# Substitutions in a minibinder against a tail assembly chaperone

Target, a tail assembly chaperone: MSVKFTLTPNPTFKAPVEIPLPDGQVAKPVMEFKHRDKDSLDALVKNKSIKDPALLGEILAGWDLDEEFGPSSIELLCKNYVMAPKAILTAYINALVDGRRGN

Starting binder: SEEEELERAERRLERVKRRAVRRAIRKARREARERGLPPLTESDIERIRFKINWMFAIFVRFDGLHIADEPVQRLVDEVAATINGPDRRFRQ

Backbone model:
Amino acid sequence: MSVKFTLTPNPTFKAPVEIPLPDGQVAKPVMEFKHRDKDSLDALVKNKSIKDPALLGEILAGWDLDEEFGPSSIELLCKNYVMAPKAILTAYINALVDGRRGN
Amino acid sequence: SEEEELERAERRLERVKRRAVRRAIRKARREARERGLPPLTESDIERIRFKINWMFAIFVRFDGLHIADEPVQRLVDEVAATINGPDRRFRQ
């Protein structure tokens, strides 16, 4: 029996992120992002002291990389791919703004 | 004097951001009228402010306080186009 219907929204969503590589190629890993409401996002924007790895930890819930998702891997990503934080944040905001209204 | 230069740059950035928001709202409203789309709602306006605020934070974080005019104009155009996206007319 039966189809279960729930009104609880998914706490996360997935989106591809285009990360420029040093050799000029572009990787497109799929990352899992935390859904955040407007007030939570506004608080992040106002936090001018947060470092890139911590900021990414506030918005990421997972990824499809071989490396295990976690704080150490996020720090390694930021260290090895200087443009990844910008790319990840940009993909996140575009996905949130383009959500139900988007597309 | 370095502190003074930083303060001036931050004030300029805030003015540029406020201007970008106004320009995006005006552009989106104009395009909606020209295309026969419904007027922008308060929610649409808040989405414009939200996206521009976040994109400016991204610009500052990775590109610094001195943001050239062309990236700002591109952002204004993209935000206005996104609000009036192709499926707005079809959502009726």

All structures and binding effects here are model predictions, so experiments might show otherwise.

## Leucine in place of Ile58, isoleucine in place of Arg61, serine in place of Asp63

Q: In the starting binder, the first parent, Ile58 touches target Lys86 and Leu89, while Arg61 and Asp63 form salt bridges with target Asp52 and Lys86, respectively. Does this variant lose predicted affinity?

A: Yes, a great deal, and no reliable pose emerges. The lost salt bridges may matter, but no single substitution can be blamed.

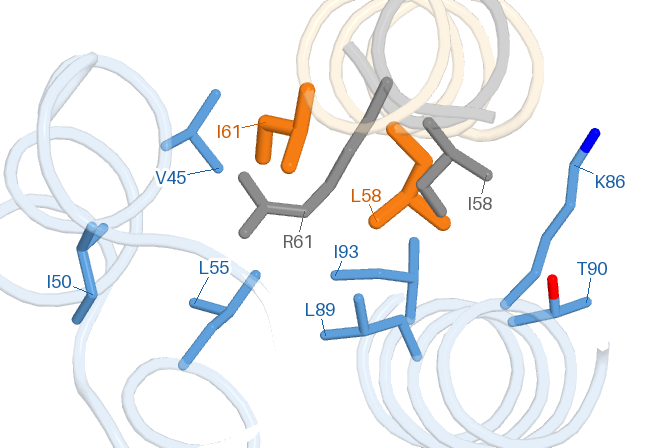
Binder positions 58 and 61 (old side chains gray, new leucine and isoleucine orange) near target Leu55, Lys86 and Leu89 (blue). Each close-up shows one of several predicted models, with close polar atoms joined by dashes; only those that persist from model to model count as bonds in the text.

## Tyrosine in place of Ile58

Q: Binder Ile58 rests against target Lys86 and Leu89. Tighter or looser predicted binding with tyrosine?

A: Looser. Tyrosine touches the same residues, but the binder shifts and its Asp63 loses the salt bridge to target Lys86. The ring is probably too bulky.

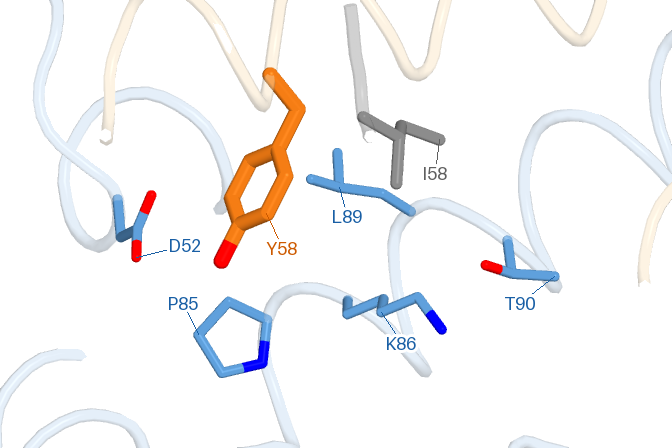
Tyrosine in place of Ile58, near target Lys86 and Leu89.

## Tryptophan in place of Glu46

Q: Binder Glu46 makes no lasting target contact. Does tryptophan strengthen the modelled hold?

A: No, it stays roughly where it was, and the parent is kept. Tryptophan reaches target Lys38, a contact that apparently adds little.

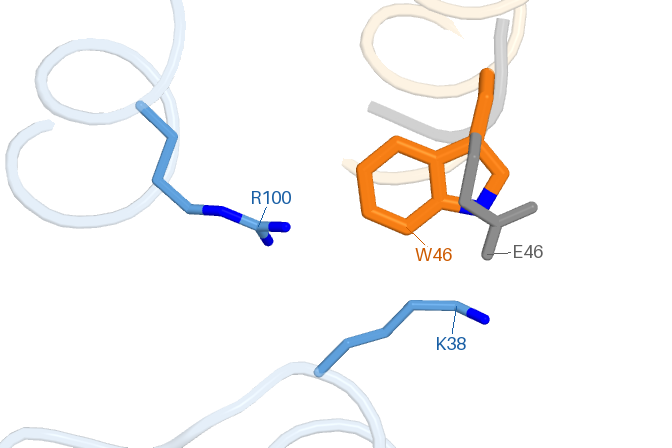
Tryptophan in place of Glu46, near target Lys38 and Arg100.

## Glutamate in place of Phe50 and Phe62, tyrosine in place of Arg61

Q: Binder Phe50 touches target Lys38 and Val97, Arg61 pairs with target Asp52, and Phe62 covers target Pro85, Lys86 and Leu89. Do these substitutions make a better predicted binder?

A: No, a far worse one, without a dependable pose. Placing charges against largely nonpolar surfaces may contribute.

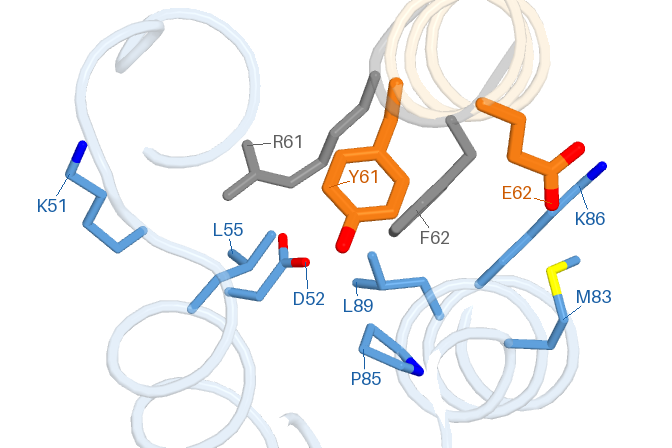
Tyrosine in place of Arg61 and glutamate in place of Phe62, overlaid on the parent's pose near target Asp52 and Lys86.

## Tyrosine in place of Arg61

Q: Besides pairing with target Asp52, binder Arg61 touches target Leu55 and hydrogen-bonds to the target's Ile50 backbone. Does the tyrosine variant lose predicted affinity?

A: Yes. Tyrosine keeps these partners and also leans on target Ile50, but the salt bridge becomes a hydrogen bond. That exchange likely explains the loss.

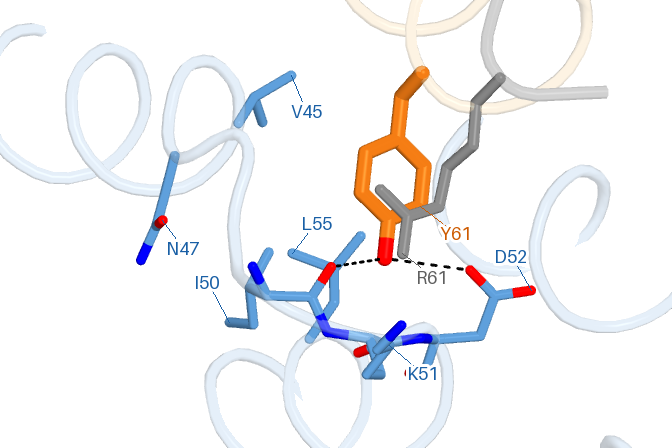
Tyrosine in place of Arg61, near target Ile50, Asp52 and Leu55.

## Glutamine in place of Lys51, tyrosine in place of Arg61, tryptophan in place of Phe62

Q: Binder Lys51 hydrogen-bonds to target Asn94, Arg61 pairs with target Asp52, and Phe62 lies on target Pro85, Lys86 and Leu89. Tighter or looser computed binding?

A: Much looser, with no convincing pose. Tyrosine alone costs less, suggesting that one or both other substitutions add harm.

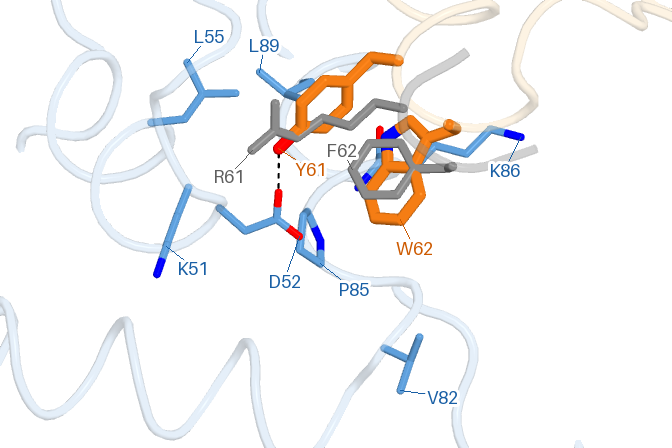
Tyrosine in place of Arg61 and tryptophan in place of Phe62, near target Asp52 and Pro85.

## Valine in place of Ile58

Q: Binder Ile58 faces a target helix at Lys86 and Leu89. Does valine strengthen the predicted hold?

A: Yes, and this variant becomes the parent. Valine still touches target Leu89. Binder Met55 and Ala57 now meet target Ile93 and Val45, respectively, and binder Glu10 forms a salt bridge with target Lys48. The smaller side chain may let its helix settle closer.

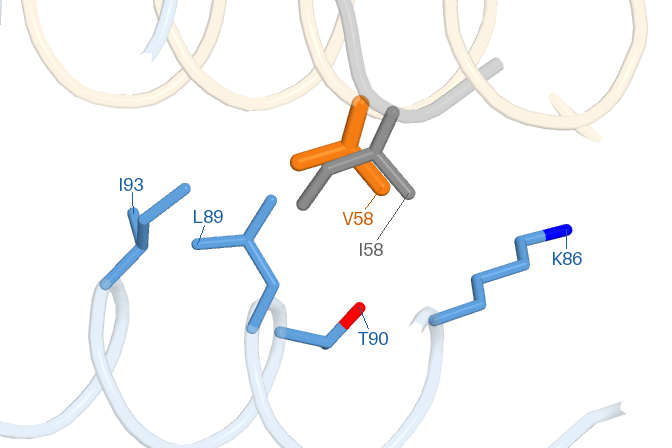
Valine in place of Ile58, near target Leu89 and Ile93.

## Lysine in place of Arg61

Q: Binder Arg61 engages target Ile50, Asp52 and Leu55. Does lysine make a better predicted binder?

A: No, a much worse one. Although still positive, lysine keeps only the contact with target Leu55. Arginine's longer reach and branched tip seem necessary to make the salt bridge and backbone hydrogen bond together.

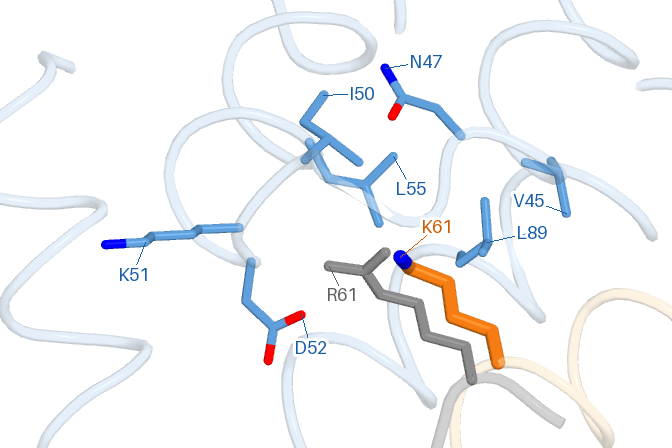
Lysine in place of Arg61, near target Ile50, Asp52 and Leu55.

## Serine in place of Phe62

Q: Binder Phe62 sits against target Pro85 and Lys86. Does the serine variant lose predicted affinity?

A: No, it gains, and becomes the parent. Serine only grazes target Lys86, and binder Asp63 loses its salt bridge. However, binder Phe50 reaches target Leu41 and Ile93, and binder Trp54 reaches target Val45, so the benefit may come from repacking elsewhere.

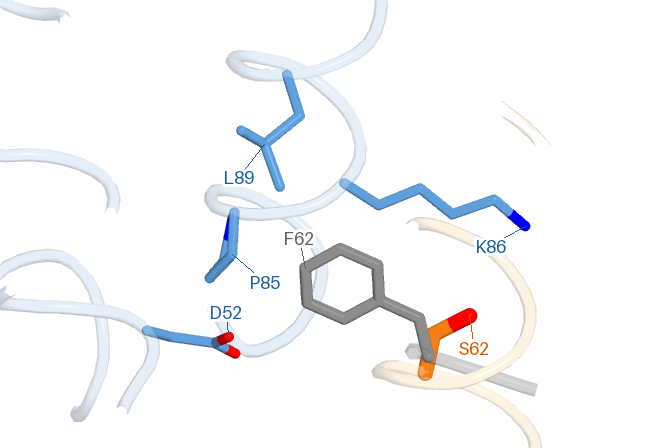
Serine in place of Phe62, near target Pro85 and Lys86.

## Alanine in place of Phe59

Q: Binder Phe59 leans on target Lys86. Tighter or looser modelled binding with alanine?

A: Looser. Alanine makes no persistent target contact, and is probably too short to cover the lysine's hydrocarbon stem.

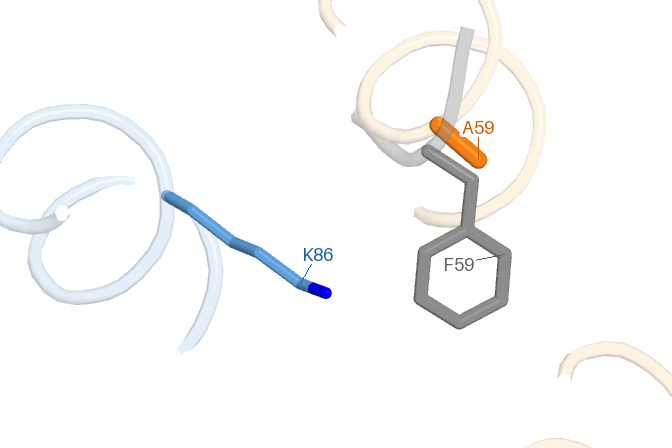
Alanine in place of Phe59, near target Lys86.

## Threonine in place of Lys51

Q: Binder Lys51 touches target Ile93, hydrogen-bonds to target Asn94 and forms a salt bridge with target Asp98. Does threonine strengthen the predicted hold?

A: No, it weakens greatly. Only the contact with target Ile93 survives, presumably because short, neutral threonine cannot serve the polar partners.

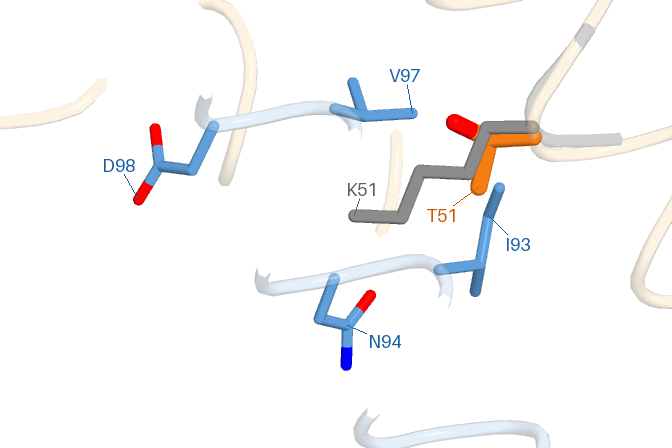
Threonine in place of Lys51, near target Ile93, Asn94 and Asp98.

## Tryptophan in place of Phe50, tyrosine in place of Arg61 and Ser62

Q: Binder Phe50 contacts target Lys38, Leu41, Ile93 and Val97, Arg61 pairs with target Asp52, and Ser62 brushes target Lys86. Do these substitutions make a better predicted binder?

A: No, a far worse one that cannot be placed reliably. Tyrosine at binder position 61 is unfavorable alone, and the other rings may add crowding.

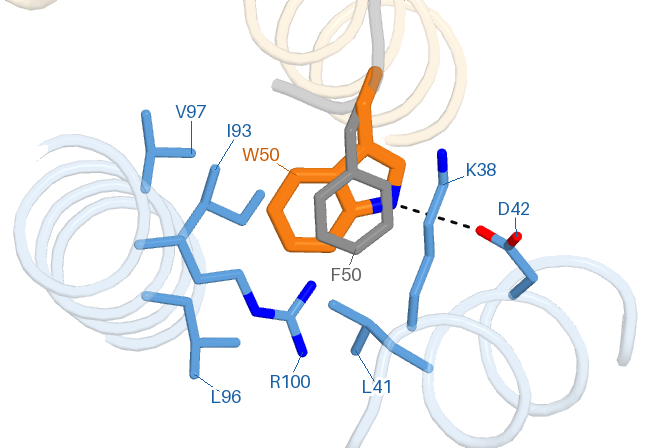
Tryptophan in place of Phe50, near target Lys38, Leu41 and Val97.

## Methionine in place of Val58

Q: Binder Val58 nestles against target Lys86 and Leu89. Does the methionine variant lose computed affinity?

A: Yes, heavily. Methionine still touches target Leu89, but the binder moves and its Arg61 loses the salt bridge to target Asp52. A longer side chain again appears to displace the helix.

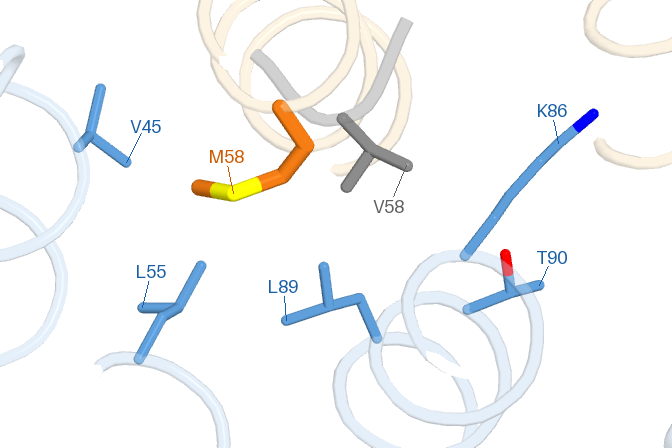
Methionine in place of Val58, near target Lys86 and Leu89.

## Glutamine in place of Arg47, valine in place of Trp54, phenylalanine in place of Val58

Q: Binder Arg47 touches target Val97, Trp54 spans target Leu41, Val45, Leu89, Tyr92 and Ile93, and Val58 meets target Lys86 and Leu89. Tighter or looser predicted binding?

A: Far looser, with no trustworthy pose. A gap at binder position 54 and crowding at 58 are plausible causes, though neither is isolated.

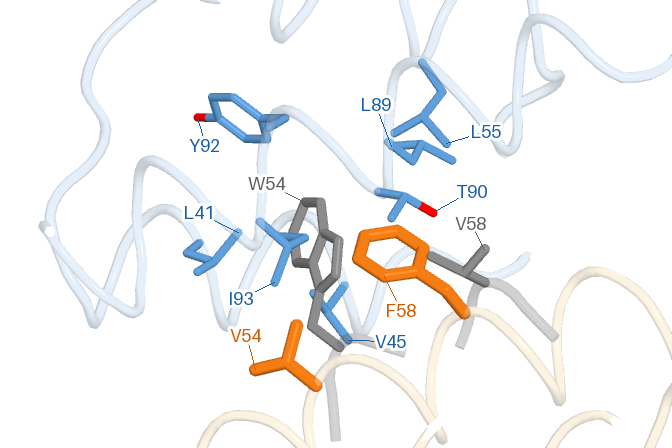
Valine in place of Trp54 and phenylalanine in place of Val58, near target Leu41, Leu89 and Ile93.

## Aspartate in place of Asn53, leucine in place of Trp54, phenylalanine in place of Ser62

Q: Binder Asn53 has no stable target contact, Trp54 covers the nonpolar patch around target Ile93 and hydrogen-bonds to the target's Leu89 backbone, and Ser62 skims target Lys86. Do these substitutions strengthen the predicted hold?

A: Yes, and this variant becomes the parent. Aspartate forms a salt bridge with target Lys46, despite the like charge of target Asp42 nearby. Leucine contacts target Leu41, Asp42, Val45 and Ile93, phenylalanine covers target Pro85 and Lys86, and binder Asp63 regains its salt bridge. The credit belongs to the combination.

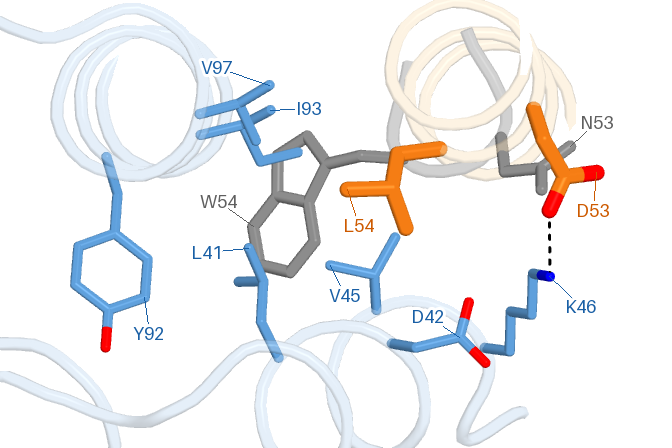
Aspartate in place of Asn53 and leucine in place of Trp54, near target Asp42, Val45 and Lys46.

## Glutamate in place of Arg61

Q: Binder Arg61 hydrogen-bonds to the target backbone at Asn47 and Ile50, pairs with target Asp52 and touches target Leu55. Does glutamate make a better predicted binder?

A: No, a far worse one, lacking a credible pose. Target Asp52 probably repels the reversed charge.

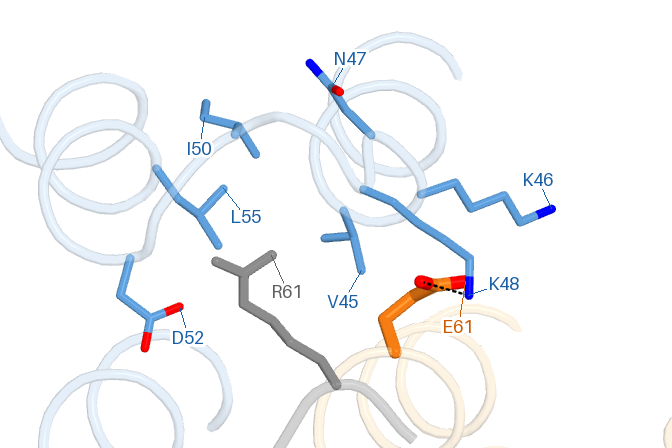
Glutamate in place of Arg61, near target Asn47, Ile50 and Asp52.

## What the target wants from a binder

The best design carries aspartate in place of Asn53, leucine in place of Trp54 and valine in place of Ile58. It is predicted to bind far better than the start, with a confidently modelled interface.

Final binder: SEEEELERAERRLERVKRRAVRRAIRKARREARERGLPPLTESDIERIRFKIDLMFAVFVRFDGLHIADEPVQRLVDEVAATINGPDRRFRQ

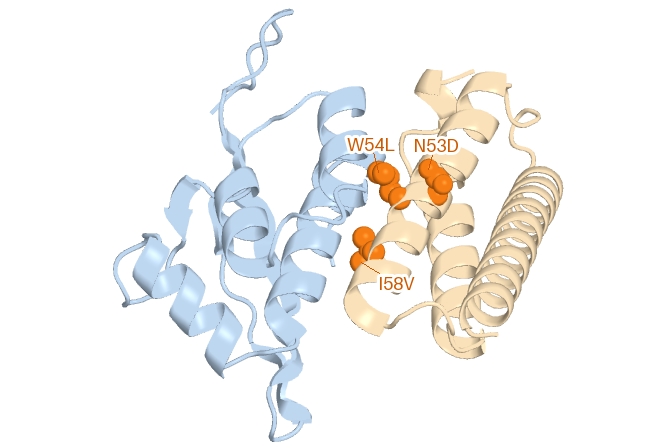
The final complex, with the target pale blue, the binder pale orange and side chains differing from the start as orange spheres.

The predictions favor an interface carried mainly by the binder's second helix. Its polar anchors are Arg61, facing target Asp52 and the adjacent loop backbone, and Lys51, facing target Asn94 and Asp98. Binder Phe50, Leu54 and Met55 supply nonpolar packing, position 58 does best with compact valine, and phenylalanine beats alanine at 59.

Binder position 62 depends on context: serine improves on phenylalanine alone, yet the best design combines Phe62 with Asp53 and Leu54. There, binder Asp53 and Asp63 complement target Lys46 and Lys86.

The predictions disfavor long or aromatic side chains at binder position 58, a short neutral one at 51, and every tested replacement for Arg61, even lysine.